Biochemist: The target is the uncharacterized 19.2 kDa protein in the rep-hol intergenic region of Haemophilus phage HP1.

Target sequence: MATVKKMLYQQLTAFLLTKLPKRYHGNFYSWIEDGKLLNEGRQVTENGIEVCHLSYNGVFHFEALPFNEISPAYLMAHIQVWVNENDPMRDVLDESEIPFDLDIIDDNTTDLIFTIAFREPLTAMEDNEGELKIDGVNYRLDEIEVFTAEEIDVVVRVEHEHPNGD

Starting minibinder: METRKEQAERLYQRMIERAEKYVEEGSFEEENQHFLRSYAKIIAQLGYYSLEDLIEEIKAYKEEYEERNQ

Folding the sequences together gives this model.
């Protein structure tokens, strides 16, 4: 049975939602930019292959963060720890730093943006009926649970999620 | 509960308020433009505004800033 695998930025998005109160979820946005296919990392595994590596920037925008309730330092720490624990490429990336920008809106709120470079394998499983043929062997891409940007970006989808005061 | 359209309008008003603040304070530098572009991308993704129109609005504020600071 194929294992569902989310991109690292999707995994981090889901993690951050667990660290944010539900009333704030409508103010948190994530997406990717500057995606590239890198022709490297052709590692064959027991029943699969790394087709290439994906290189991209995950962007995480905390809009109008109530910084007296949700500390920017708390988010910074959780992001850094999560990346260190969950991104096996972090130690070998040339740009392992995580830039952030912060702009105060008023006495109680700020905008905060993190931009995180990710590099991860795009994997396929060996499959006699797979449409990818690599060195004489047929593969299919690992099926992922389909999350459109609108569906998996919970903050974009909050318009019908909960009554006020969740 | 906020609808998707109401969310887009709220973020649009926030983008405009931030742009006006940057013009008034003379702080329309690259880091602050980054926030405006981020708002534009989010707003456009919600489906009620075009990214091209939002970028043109940001450009108009940049021109206003440049005229004030010549």
């Amino acid at each position: 049975m194929a294992t569902v695998k989310k991109m690292l930025y999707q995994q981090l998005t889901a993690f951050l939602l667990t660290k944010l109160p539900k009333r704030y979820h409508g103010n948190f946005y994530s997406w990717i930019e500057d995606g590239k296919l890198l022709n490297e990392g052709r590692q064959v595994t027991e029943n699969g292959i790394e087709v290439c590596h994906l290189s991209y920037n995950g962007v995480f925008h905390f809009e109008a963060l109530p910084f007296n309730e949700i500390s920017p330092a708390y988010l910074m720490a959780h992001i850094q720890v999560w990346v260190n624990e969950n991104d096996p490429m972090r130690d070998v990336l040339d740009e392992s730093e995580i830039p952030f920008d912060l702009d105060i809106i008023d006495d109680n709120t700020t905008d905060l943006i993190f931009t995180i470079a990710f590099r991860e394998p795009l994997t396929a499983m060996e499959d006699n009926e797979g449409e990818l043929k690599i060195d004489g062997v047929n593969y299919r891409l690992d099926e992922i649970e389909v999350f459109t940007a609108e569906e998996i970006d919970v903050v974009v989808r909050v318009e019908h999620e909960h009554p006020n005061g969740d | 509960m906020e609808t998707r359209k109401e969310q887009a309008e709220r973020l649009y008003q926030r983008m405009i308020e931030r742009a006006e603040k940057y013009v008034e304070e003379g702080s329309f530098e690259e880091e602050n433009q980054h926030f405006l572009r981020s708002y534009a991308k989010i707003i456009a993704q919600l489906g009620y505004y075009s990214l091209e129109d939002l970028i043109e609005e940001i450009k108009a504020y940049k021109e206003e800033y440049e005229e004030r600071n010549q």

Structural biologist: Every structure and binding effect here is computed rather than measured.

Biochemist: In the binder's first helix, L11 rests against target Y29 and E63. Is L11F deleterious to binding?

Structural biologist: Yes, it is predicted to be deleterious, so leucine stays. The variant has no reliable pose; perhaps the ring is too bulky for this spot.

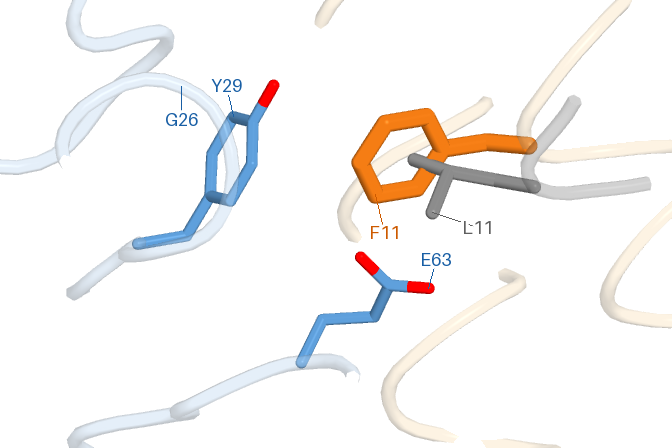
L11F beside target G26, Y29 and E63, with the old side chain gray, the new one orange and target residues blue. Dashes in these pictures mark polar contacts in a single prediction; a bond that most other predictions lack is treated as absent in the text.

Biochemist: F35, in the binder's second helix, covers target D101, L102, D103, D111 and I113. Does F35I impair binding?

Structural biologist: No, it improves predicted binding, and this variant becomes the parent. Isoleucine still touches D103, D111 and I113, while binder R18 and K41 gain contacts. A smaller hydrophobic group may let its neighbours settle closer.

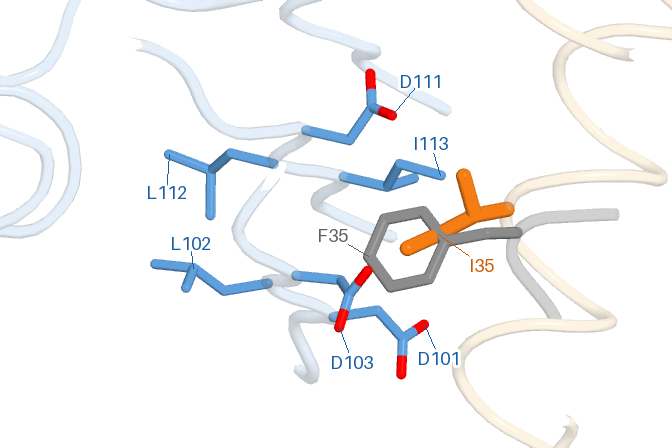
F35I with target D101, D103, D111 and I113.

Biochemist: Next door, binder H34 hydrogen-bonds to target D101. Does H34R give the target a stronger partner than the parent?

Structural biologist: Yes, a far stronger one in the predictions, and the edit is carried forward. Arginine forms a salt bridge with D101. Its dependable positive charge probably suits this acidic strand better than a mostly neutral histidine.

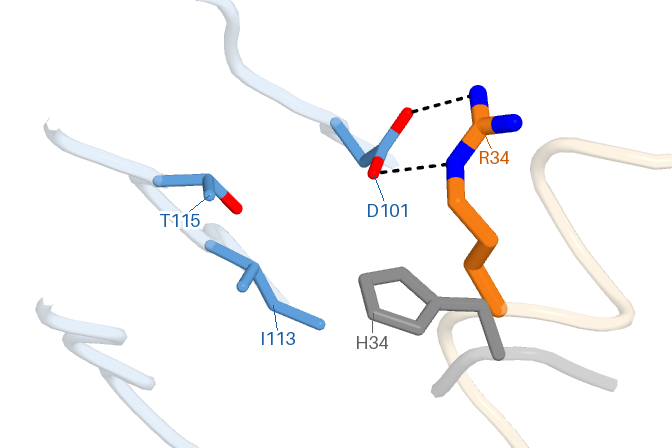
H34R with target D101, I113 and T115.

Biochemist: Y22, in the first helix, leans on target D103 and hydrogen-bonds to it. Is the binder improved by Y22R?

Structural biologist: It appears not; predicted binding worsens, and tyrosine stays. Arginine makes a salt bridge with D103, but binder L11, S38 and K41 lose packing, which may outweigh the new charge pair.

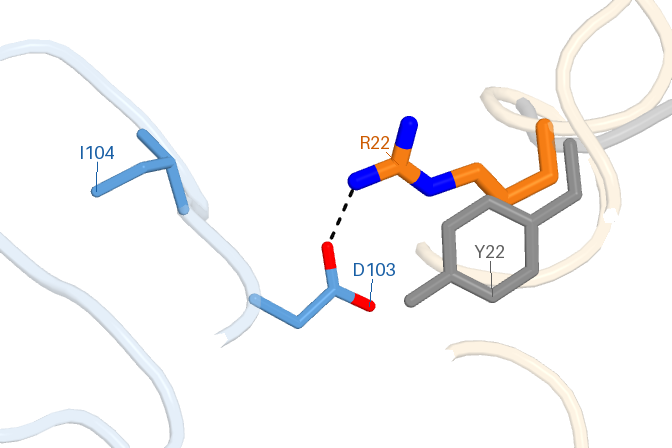
Y22R with target D103 and I104.

Biochemist: Earlier in that helix, Q7 hydrogen-bonds to target Y29 and the backbone of G26. Is Q7T deleterious?

Structural biologist: No, it is predicted to be neutral, and the parent stands. Threonine gives up both bonds and touches target V156 as the pose shifts. New packing by binder M1 and R4 may offset the loss.

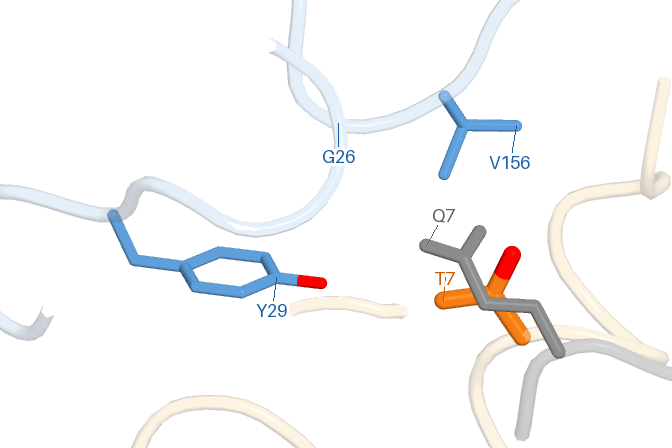
Q7T with target G26, Y29 and V156.

Biochemist: Binder I42, in the second helix, nestles against target Y29, W31 and H61. Does I42Q impair binding?

Structural biologist: Yes, predicted binding is severely impaired, so isoleucine is kept. No dependable pose emerges. The likely cause is that a polar amide is costly to bury and covers those aromatic rings poorly.

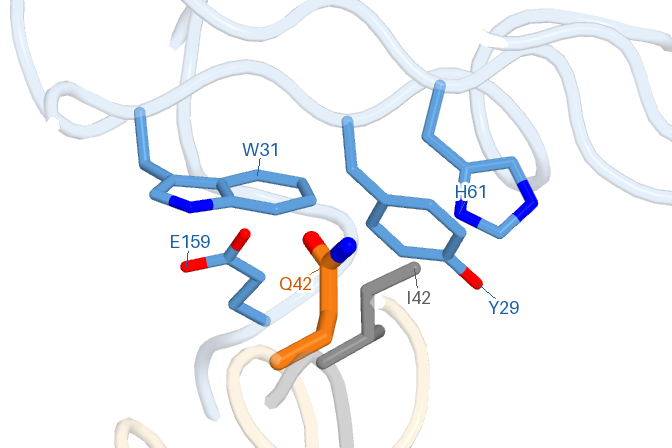
I42Q with target Y29, W31, H61 and E159.

Biochemist: Its neighbour K41 lies along target W31 and forms a salt bridge with target E33. Does K41F make a stronger partner?

Structural biologist: No, a far weaker one by prediction, and the edit is dropped. The binder's placement becomes uncertain. Phenylalanine cannot pair with E33, whereas lysine offers both a hydrocarbon stem for W31 and a charged tip, which may explain the difference.

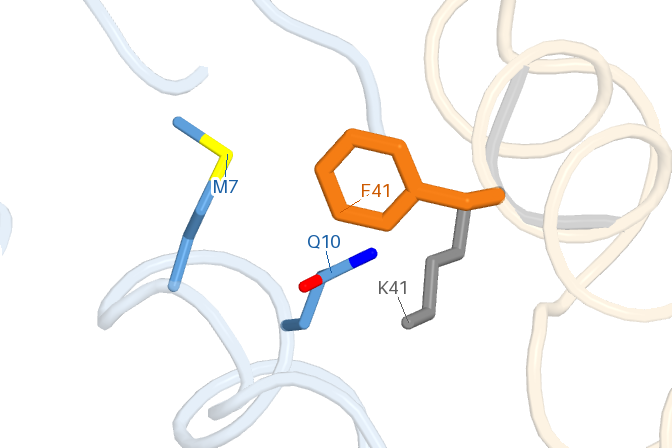
K41F near target M7 and Q10, with the old binder laid onto the new pose.

Biochemist: R18, in the first helix, forms salt bridges with target D103 and D111, bonds to the D103 backbone and touches target I105. Is the binder improved by R18N?

Structural biologist: It appears not; modelled binding weakens, so arginine remains. Asparagine manages only a hydrogen bond to D111. Losing a positive charge between the aspartates probably costs more than binder K21 recovers by pairing with D103.

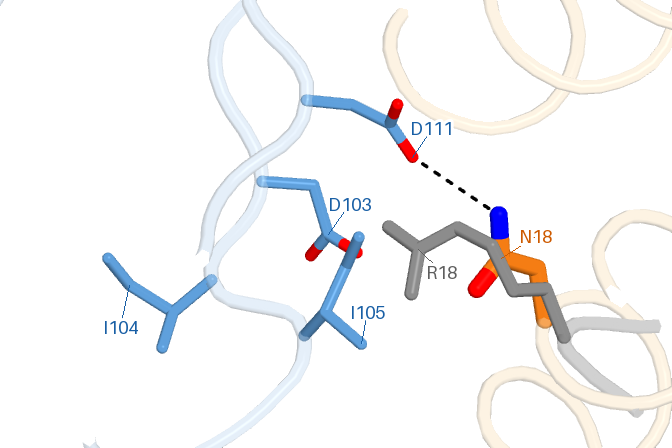
R18N with target D103, I104, I105 and D111.

Biochemist: Y48 sits in a binder loop with no lasting target contact. Is Y48F deleterious?

Structural biologist: No, its computed effect is neutral, and the parent is unchanged. Phenylalanine also makes no consistent contact. Some interactions rearrange elsewhere, but the hydroxyl seems to matter little for binding.

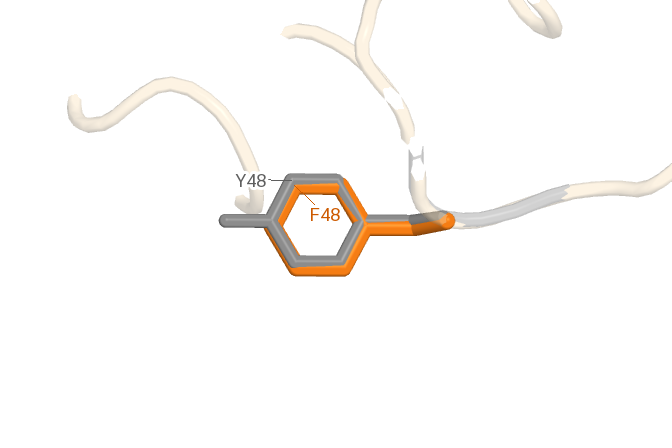
Y48F, with the old binder laid onto the new pose and no target residue near enough to draw.

Biochemist: Binder N32, in the second helix, only grazes target D103. Does N32K impair binding?

Structural biologist: No, it is predicted to improve binding, and this is the new parent. Lysine lies against D103 and forms a salt bridge, while the pose shifts and binder R18 gains a bond to the backbone of target I104. Extra reach and positive charge plausibly turn a marginal position into a useful one.

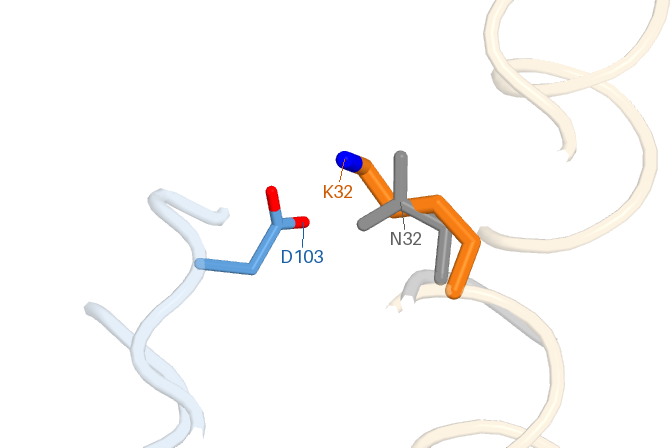
N32K with target D103.

Biochemist: In this parent, binder Y22 still hydrogen-bonds to target D103. Does Y22N give the target a stronger partner?

Structural biologist: No, an equivalent one is predicted, so tyrosine is retained. Asparagine makes no stable contact and binder R18 loses its backbone bonds, while binder E2 picks up target H160. The tyrosine's bond seems dispensable in this variant.

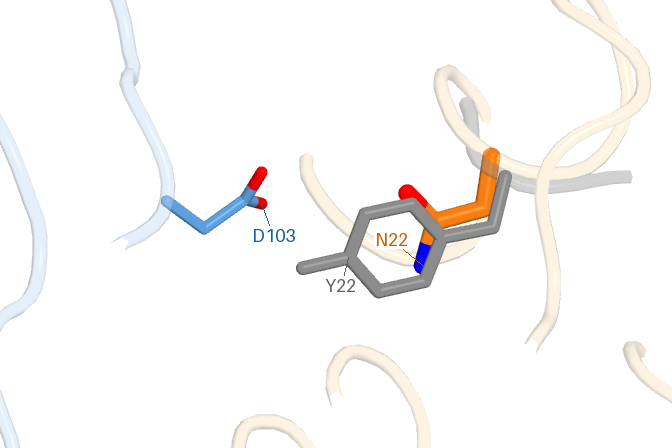
Y22N with target D103.

Biochemist: R4, early in the first helix, now forms salt bridges with target E150 and D153. Is the binder improved by R4Y?

Structural biologist: It appears not; predicted binding falls sharply, and arginine stays. Tyrosine lies against target H162 and P163 instead, and binder Q7 and R18 lose bonds to the target backbone. Neutral packing is apparently a poor substitute for pairing with that acidic helix.

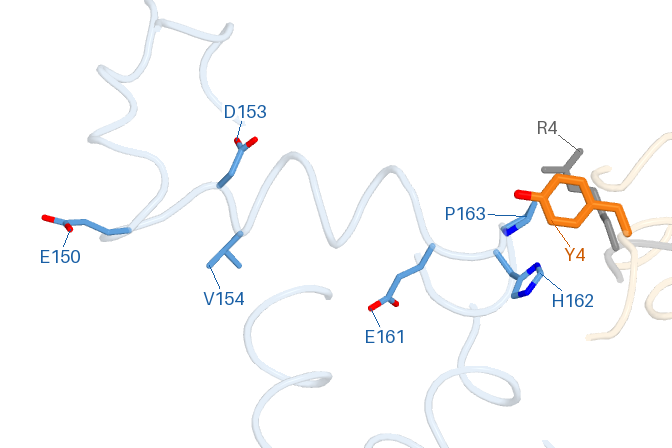
R4Y with target E150, D153, H162 and P163.

Biochemist: Binder Q45, late in the second helix, touches target A149. Is Q45I deleterious?

Structural biologist: No, it is modelled as neutral, and it is not adopted. Isoleucine reaches target W31, V158 and E161, but binder M1, R18 and E31 lose contacts. The gains and losses may simply cancel.

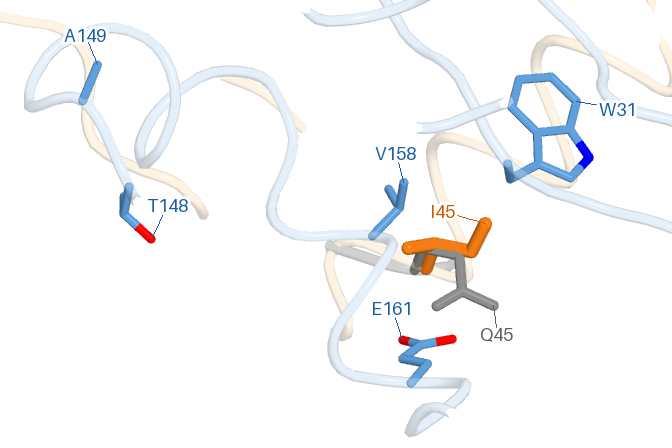
Q45I with target W31, A149, V158 and E161.

Biochemist: At the binder's N-terminus, M1 rests on target H160. Does M1A impair binding?

Structural biologist: No, predicted binding is left intact, and the parent stands. Alanine still touches H160, and the backbone of binder E2 bonds to it, so methionine's length looks unnecessary.

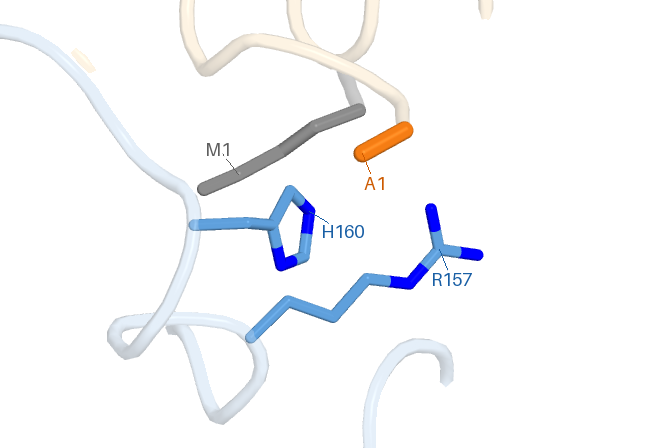
M1A with target R157 and H160.

Biochemist: Binder R18 now bonds to the backbones of target D103 and I104, alongside its packing and salt bridges. Does R18K make a stronger partner?

Structural biologist: No, the predictions give an equivalent one, and arginine is kept. Lysine loses the backbone bonds but preserves the salt bridges with target D103 and D111. Set beside R18N, this suggests that a positive charge on a long side chain is what counts.

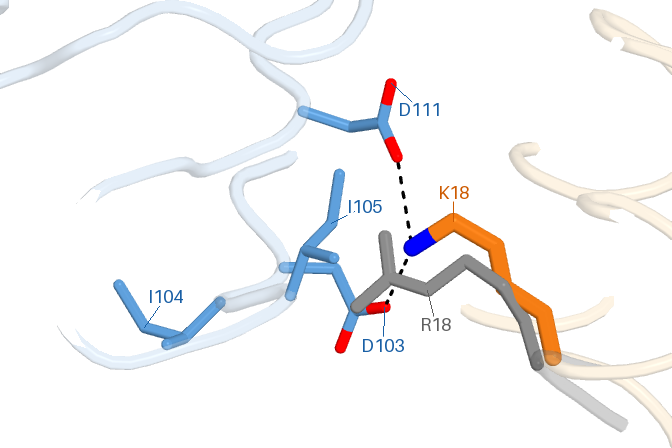
R18K with target D103, I104, I105 and D111.

Biochemist: Binder Q7 still bonds to target Y29 and the G26 backbone. Is the design improved by Q7N?

Structural biologist: It appears not; computed binding is much worse, so glutamine stays. The shorter amide holds Y29 but loses G26, and the pose shifts, costing binder R18 some contact with target D103. Threonine loses the G26 bond without penalty in an earlier parent, so that bond alone cannot explain this.

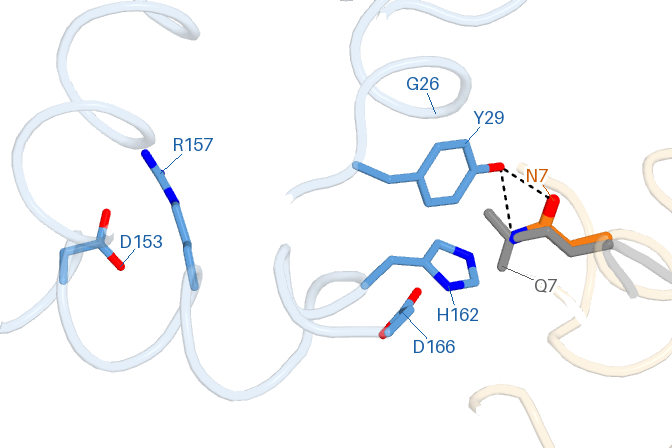
Q7N with target G26, Y29, R157 and H162.

Biochemist: Back at binder Y22 and its hydrogen bond to target D103, is Y22K deleterious?

Structural biologist: Yes, strongly so in the predictions, and it is discarded. The new lysine pairs with D103, but the pose moves and binder K32 loses its own salt bridge there. With R18 also nearby, another positive charge may only compete for the same aspartate, which would fit Y22R too.

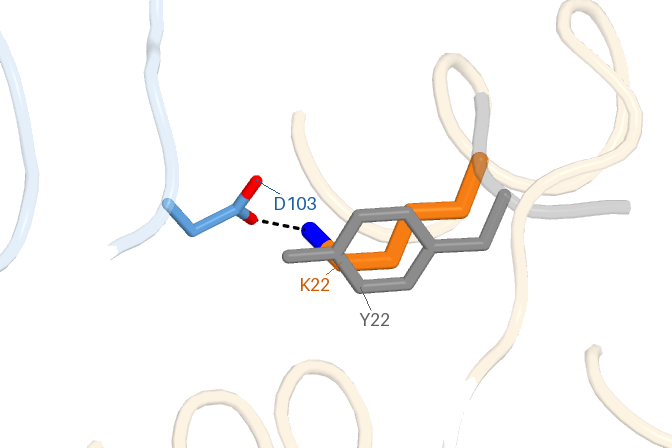
Y22K with target D103.

Biochemist: Does Y22Q, replacing that same D103-bonded tyrosine with an uncharged amide, impair binding?

Structural biologist: Yes, predicted binding is greatly impaired, and the parent is retained. Glutamine finds no steady partner, and binder R18 loses its backbone bonds. Y22N has those same losses yet is neutral, so the contacts do not explain the gap.

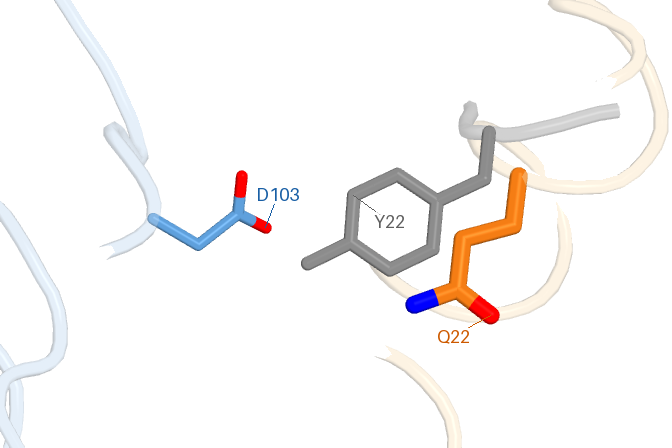
Y22Q with target D103.

Biochemist: Which design comes out best overall?

Structural biologist: The one carrying N32K/H34R/F35I. It is predicted to bind far better than the start, with a confidently modelled interface.

Final sequence: METRKEQAERLYQRMIERAEKYVEEGSFEEEKQRILRSYAKIIAQLGYYSLEDLIEEIKAYKEEYEERNQ

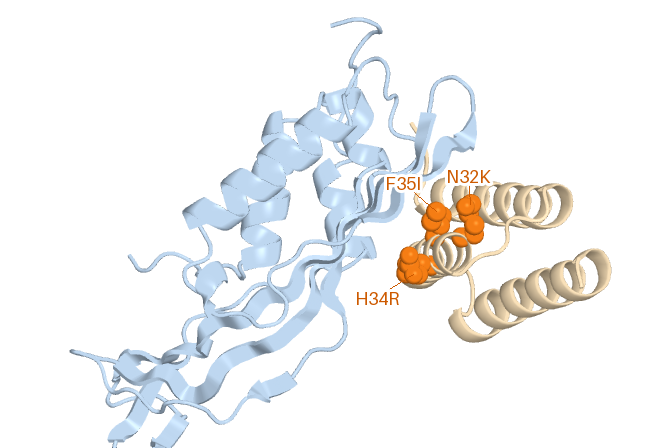
The final complex, with the target pale blue, the binder pale orange and the N32K/H34R/F35I side chains as orange spheres.

Biochemist: What does this target want from a binder?

Structural biologist: The predictions favor long, positive side chains facing its acidic residues: binder R34 at target D101, K32 at target D103, and arginine or lysine at position 18 between target D103 and D111. Binder K41 and R4 appear to serve likewise, the first at target E33 and the second at target E150 and D153.

They also favor aliphatic packing, with binder I42 on target Y29, W31 and H61, binder L11 beside that tyrosine, and binder I35 against target I113. Tyrosine at binder position 22 and glutamine at 7 are the safer choices, although asparagine and threonine, respectively, are tolerated. Positions 1, 45 and 48 accept the edits tried.

They disfavor aromatic rings at binder positions 4, 11 and 41, a polar amide at 42, asparagine at 7 or 18, and arginine, lysine or glutamine at 22. Even on this acidic surface, an added salt bridge is expected to help only where it fits with the surrounding contacts.